The target is the copper chaperone PCu(A)C from Sphingorhabdus sp.

Target sequence: LVMALPIVAMTLSSCGRAPELRVNDAVVILSPVDSNPAALYFTIHGGPEKVYLNSVLSRSVIRSEVHESKVDPKTGMVTMEPTRKIEIPAKGTVEFKRGGKHVMLWGVNRPARQLKELEAEFIFSNGDRIIVDAEVRAATAGDADKKDAHSGH

Starting minibinder sequence: LNFKMAIFEIKLPGNITVNGEIEVVDGKLLADFFIKTPDSLTMYMFEYDNPSYEHLEEAIKLFVEVLKKKGIDVSEEEIFDDLEYYDEDDDQ

Folding the sequences together gives this model.
Amino acid sequence: LVMALPIVAMTLSSCGRAPELRVNDAVVILSPVDSNPAALYFTIHGGPEKVYLNSVLSRSVIRSEVHESKVDPKTGMVTMEPTRKIEIPAKGTVEFKRGGKHVMLWGVNRPARQLKELEAEFIFSNGDRIIVDAEVRAATAGDADKKDAHSGH
Amino acid sequence: LNFKMAIFEIKLPGNITVNGEIEVVDGKLLADFFIKTPDSLTMYMFEYDNPSYEHLEEAIKLFVEVLKKKGIDVSEEEIFDDLEYYDEDDDQ
């Protein structure tokens, strides 16, 4: 396996020739309104074949929903509505960002909030399951209301 | 603007909730408004650079236009009356 060592990042010994389906840069942004979902953002890199992202699950949440955006060009208003599947093109990149696609997470539990990390499982149409750790960032004003008055944000 | 975060939540018959969260951060106003029904959740997002109260008013106005189209009887006045503001001045 000496060949795999020098250029693993570029060619990767496990796959050499073809990109693999993967998920990077996962982050959860908490809502200051407890009844509102948190938003999970990430980037999906497509593998050798087209797949769909069917769902995202986590033991640290009550439920999740995948959402997609539509922008009104007259007002700049972005509308997010639930969707069931997001196409991931072969060898493509799909970003989940504010104002675009994202995953709503309901009921992010206290351990995840305290550790600032949660485990997210991405389930694809081809049966692949990818597990990543997402950084959890607290909402600013809501957290201030729940903290001691003089602790800062 | 005089606040860091603002929140409203209006509950309606039929397990319908209309709420919103507005944050002033990094020189921007970020407004996320939600329509929650038993079957769905829809979010409406606004983002303005160099935020002002006019931007907040515009976002709420546009959201109320959506509510009217969906037959949800919530006015701009009701939303403004329900807003709860949070900032460092509230700690005094």
């Amino acid at each position: 396996l000496v060949m795999a060592l020098p250029i693993v990042a570029m060619t990767l010994s496990s796959c050499g020739r073809a990109p693999e389906l993967r998920v990077n840069d996962a982050v959860v942004i908490l809502s200051p309104v407890d009844s509102n979902p948190a938003a999970l953002y990430f980037t999906i890199h497509g593998g050798p074949e087209k797949v769909y992202l069917n769902s995202v699950l986590s033991r640290s949440v009550i439920r999740s929903e995948v959402h997609e955006s539509k922008v009104d060009p007259k007002t700049g208003m972005v509308t997010m509505e639930p969707t069931r599947k997001i196409e991931i093109p072969a060898k493509g990149t799909v970003e989940f960002k504010r104002g675009g696609k994202h995953v709503m997470l309901w009921g992010v539990n206290r351990p995840a909030r305290q550790l600032k990390e949660l485990e997210a499982e991405f389930i694809f149409s081809n049966g692949d399951r990818i597990i990543v750790d997402a950084e959890v960032r607290a909402a600013t004003a809501g957290d201030a209301d729940k903290k001691d008055a003089h602790s800062g944000h | 603007l005089n606040f860091k975060m603002a929140i409203f939540e209006i509950k309606l018959p039929g397990n319908i909730t209309v709420n919103g969260e507005i944050e002033v951060v990094d020189g921007k106003l970020l407004a996320d408004f939600f329509i929650k029904t038993p079957d769905s959740l829809t979010m409406y997002m606004f983002e303005y650079d160099n935020p002002s109260y006019e931007h907040l008013e515009e976002a709420i106005k546009l959201f109320v236009e959506v509510l009217k189209k969906k037959g949800i009887d919530v006015s701009e006045e009701e939303i403004f009356d329900d807003l709860e503001y949070y900032d460092e001045d509230d700690d005094q």

All structures and binding changes here are computed predictions, not measurements.

Weaker or stronger: the binder with K4->E? Neither, by prediction, so the starting design remains the incumbent, the best so far. On the binder's first strand, K4 has no steady contact with the target, and glutamate only grazes the target's T140.

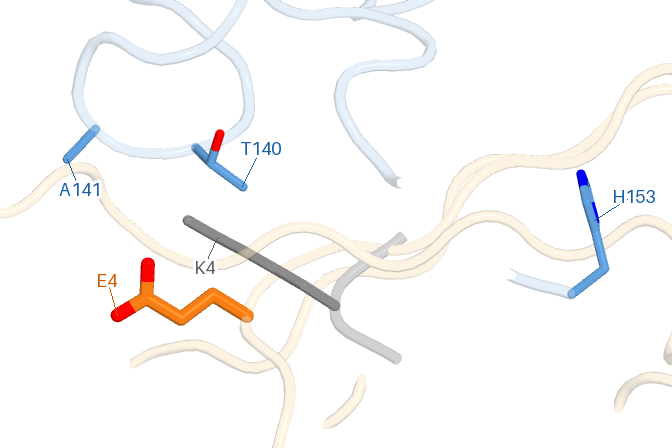
K4->E is shown with the old side chain in gray, the new one in orange, and target residues T140, A141 and H153 in blue. These views use one predicted model apiece and draw its polar contacts as dashes; the discussion ignores those that don't recur across predictions.

True or false: the K4->W mutant would outperform the incumbent in binding the target. False, the two are predicted to tie, and K4 stays. Tryptophan rests against the target's T140 and A141, and binder K36 settles against target N36, but these added contacts bring no clear benefit.

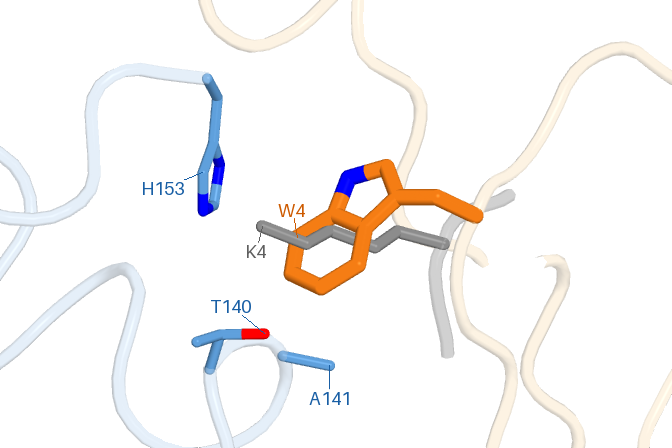
K4->W is shown with target residues T140, A141 and H153.

Is A31->K a replacement I'd regret ordering? Probably; predicted binding gets worse, so it is dropped. A31, on the binder's third strand, lightly brushes the target's R98. Lysine may bring an unwelcome positive charge near that arginine, but the mutant cannot be placed reliably on the target, so its contacts are unknown.

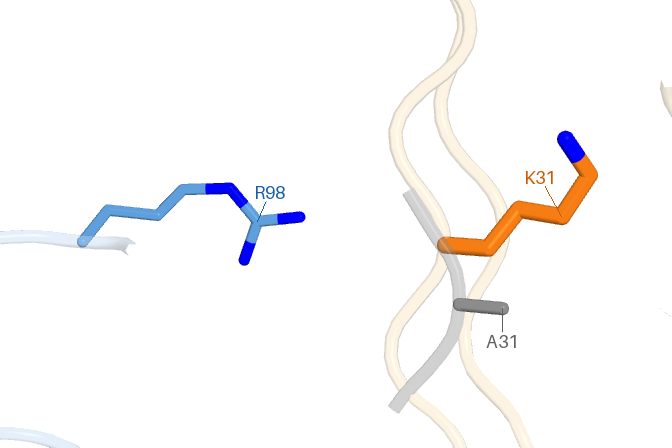
A31->K is shown with target residue R98.

Does the binder bind the target better with E88->L? No, it is expected to bind about the same, and the incumbent stands. Neither side chain at this binder loop position holds a contact with the target. Binder F46 gains a backbone hydrogen bond to target R98, to no evident effect.

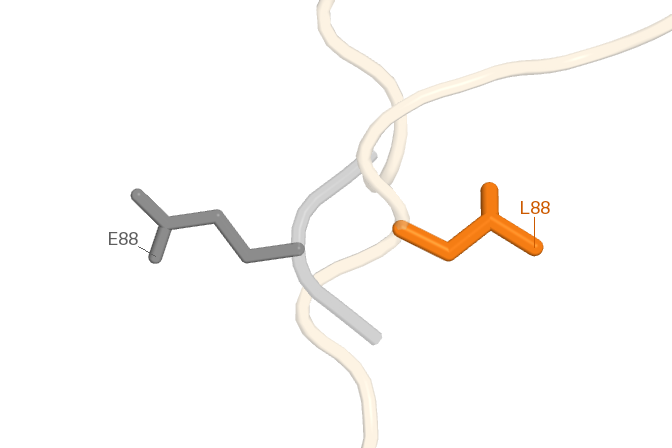
E88->L is shown with the old binder laid onto the new pose and no target residue near enough to draw.

Weaker or stronger: the binder with both D32->E and L41->Q? Weaker, by prediction, and neither is kept. In the incumbent, third-strand D32 forms a salt bridge with target R98, while fourth-strand L41 lies against target P37 and W106. A longer acid might misalign the bridge, and a polar amide might suit the nonpolar patch poorly. With no trustworthy pose and two replacements at once, the blame cannot be assigned.

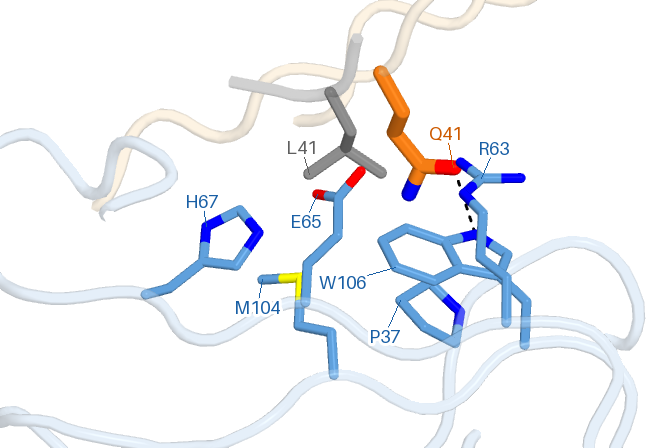
L41->Q is shown with target residues including P37, M104 and W106.

True or false: the M45->Q mutant would bind more tightly than the incumbent. False, the prediction is a tie, so M45 remains. This fourth-strand methionine makes a backbone-to-backbone hydrogen bond with target V78 and nestles against target V78, M80, R98 and G99. Glutamine keeps that bond and the R98 contact, and hydrogen-bonds to the G99 backbone. That may offset the lost packing, which includes binder M5 against target A141.

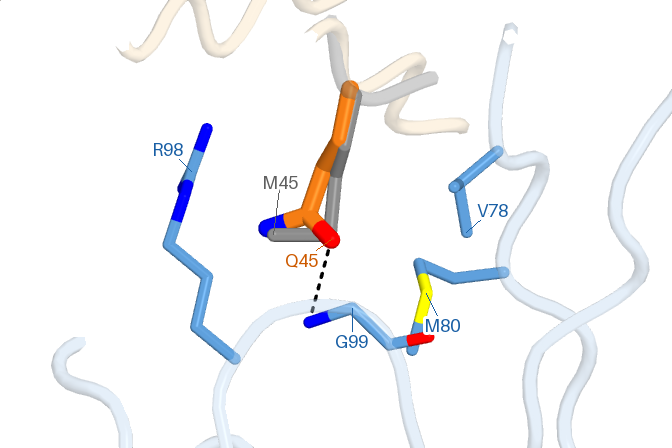
M45->Q is shown with target residues V78, M80, R98 and G99.

Would I regret ordering E23->F? No, predicted binding improves greatly, and this mutant becomes the incumbent. On the binder's second strand, E23 hydrogen-bonds to target T140, whereas phenylalanine covers target P32, A139 and T140. This largely nonpolar patch probably suits a ring better than a charge. The pose also shifts: binder M5 moves from target A141 to T140, binder E21 and D26 gain contact with target V33 and G142 respectively, and binder M45 leaves target G99.

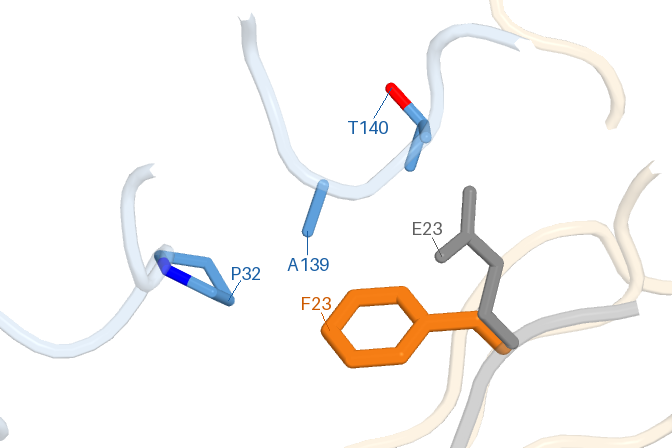
E23->F is shown with target residues P32, A139 and T140.

Does this new incumbent bind better with K4->E? No, it is predicted to bind worse, so lysine stays. K4 now leans on target T140, a contact glutamate fails to hold. Binder D26 also loses its contact with target G142 and its hydrogen bond to the target's D143 backbone, though it escapes that residue's like charge. A once harmless replacement apparently matters because the shifted pose gives K4 a role.

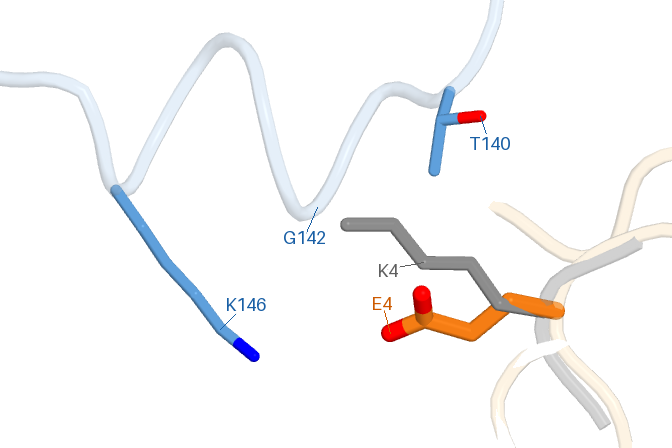
K4->E is shown with target residues T140, G142 and K146.

Weaker or stronger: the binder with M45->V? Far weaker, as computed, and the incumbent holds. Valine retains the backbone bond to target V78 and the contact with target M80, but no longer reaches target R98. Since glutamine keeps that contact and ties in the earlier design, a long side chain without branching near the backbone seems to matter more than nonpolar character.

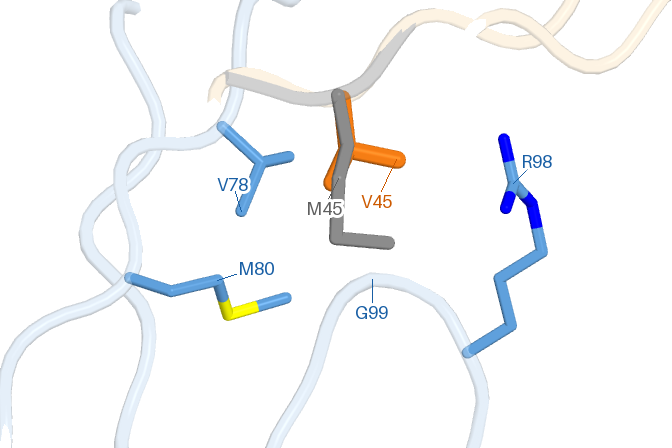
M45->V is shown with target residues V78, M80, R98 and G99.

True or false: the L41->F mutant would outperform the incumbent. True, it is predicted to bind better, and it takes over. In the current pose, binder L41 only skims target P37, while phenylalanine lies against target P37, M104 and W106. The larger ring likely fills this nonpolar patch more completely.

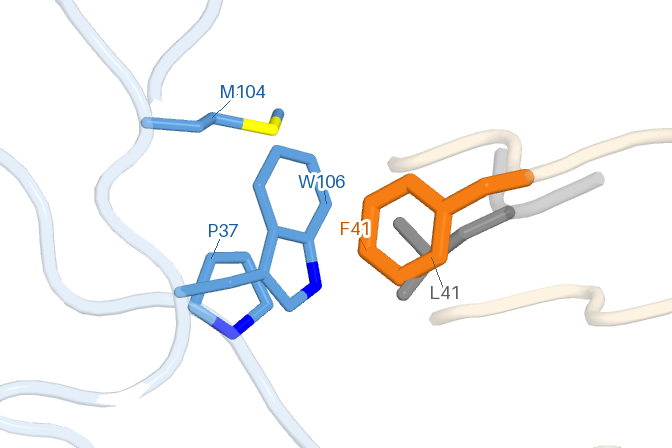
L41->F is shown with target residues P37, M104 and W106.

Is F41->L together with M45->S an order I'd regret? Probably; modelled binding gets much worse, and both are discarded. Leucine gives up target M104, while serine keeps the backbone bond but loses the packing against target V78, M80 and R98. The pose shifts, adding hydrogen bonds from binder E9 and K36 to target S35 while shedding contacts with target V33, G142 and D143. Undoing the last gain and shortening position 45 probably both contribute, though serine is never tested alone.

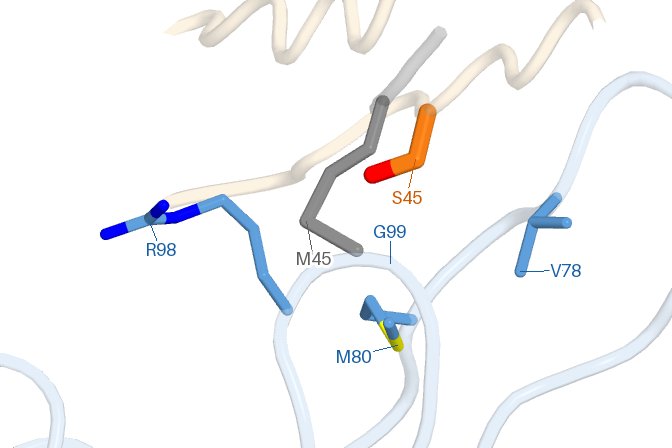
M45->S is shown with target residues V78, M80, R98 and G99.

Does the binder hold the target better with A31->L? No, predicted binding is about the same, so A31 stays. Both residues hydrogen-bond to target R98 through the backbone, which may explain why a larger uncharged side chain is tolerated. A new contact between binder V25 and target T140 makes no apparent difference.

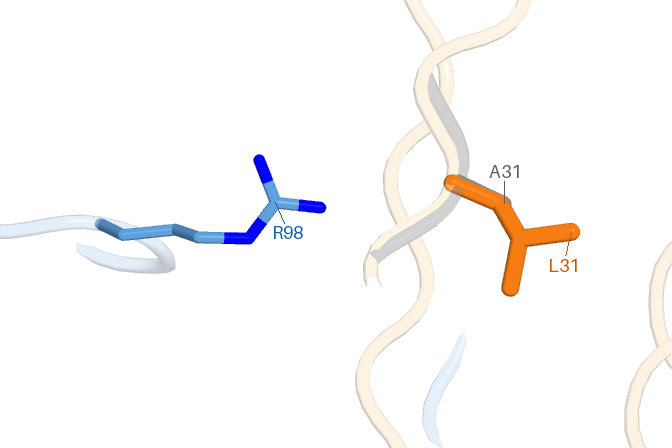
A31->L is shown with target residue R98.

Weaker or stronger: the binder with T42->K and D91->L? Stronger, by prediction, and both join the incumbent. In a binder loop, D91 has no stable target contact, but leucine reaches target T140. Fourth-strand position 42 has no steady contact before or after, and neighbouring M43 loses its backbone hydrogen bond with target M80. The leucine's packing is a plausible cause, but neither replacement is tested alone.

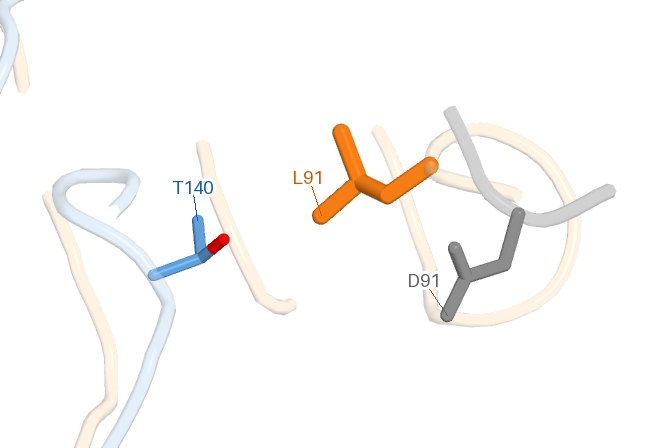
D91->L is shown with target residue T140, the old binder laid onto the new pose.

True or false: the mutant with N19->D and E47->V would beat the incumbent. False, it is expected to bind worse, and both are dropped. Binder position 19, on the second strand, keeps its hydrogen bond to target N36. On the fourth strand, E47's salt bridge with target R98 gives way to a glancing touch from valine. The lost bridge is the likelier cause, although the new charge at 19 could also matter.

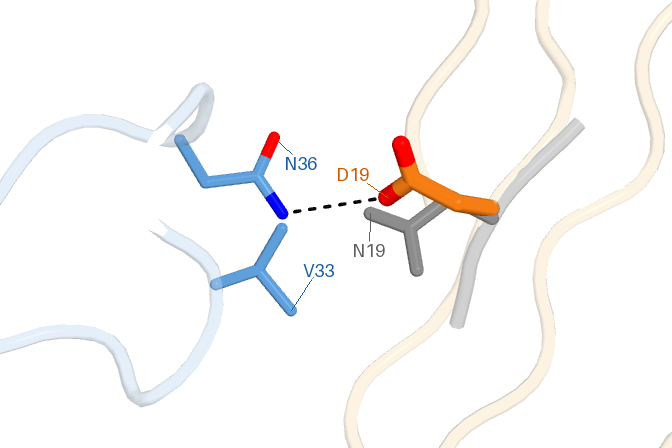
N19->D is shown with target residues V33 and N36.

Would I regret ordering L62->M? Probably; computed binding gets worse, so L62 stays. On the binder's first helix, both side chains rest on target T75, and the mutant even gains a salt bridge between binder K42 and target E81. The contacts do not explain the decline.

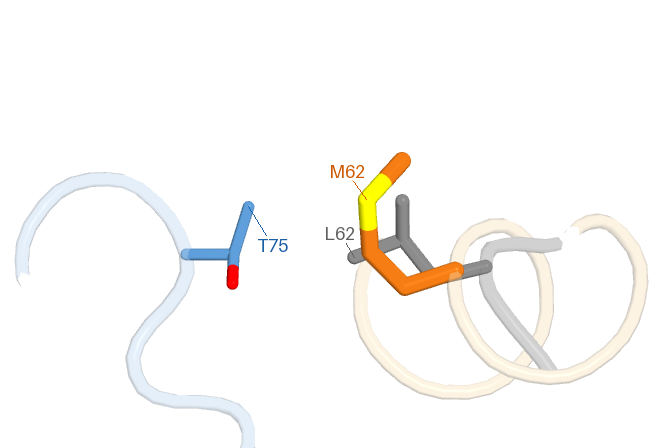
L62->M is shown with target residue T75.

The best design overall carries E23->F, L41->F, T42->K and D91->L. It is predicted to bind far better than the starting design, with a confidently modelled interface.

Final sequence: LNFKMAIFEIKLPGNITVNGEIFVVDGKLLADFFIKTPDSFKMYMFEYDNPSYEHLEEAIKLFVEVLKKKGIDVSEEEIFDDLEYYDEDDLQ

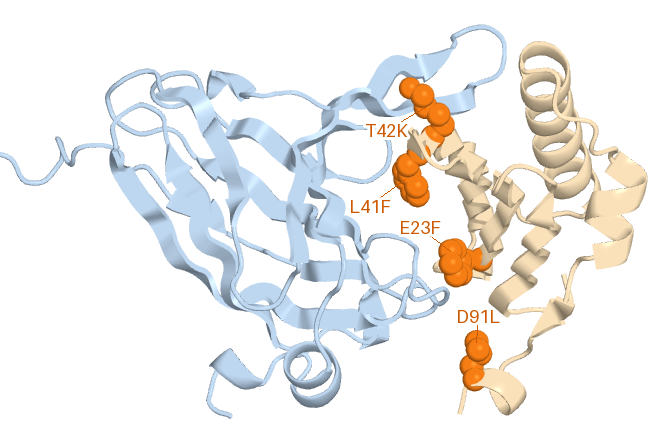
The final complex is shown with the target in pale blue, the binder in pale orange, and side chains that differ from the start as orange spheres.

For this target, the predictions favor aromatic rings on two largely nonpolar patches: binder F23 on target P32, A139 and T140, and binder F41 on target P37, M104 and W106. They also favor surrounding target R98 with the binder acids D32 and E47 and a long side chain at 45, methionine or possibly glutamine, whose backbone pairs with target V78. Binder K42 and L91 are supported only as a pair. The rest of the modelled interface uses polar binder residues N19, E21 and K36 to hydrogen-bond around target N36, and binder Y44, F46, L62 and V66 to cover target T75, M77 and T79.

The predictions argue against a short side chain at binder position 45, lysine at 31, methionine at 62 and, once F23 is present, glutamate at 4. They also disfavor D32->E with L41->Q, and N19->D with E47->V, two pairs that each alter a salt-bridge partner of target R98.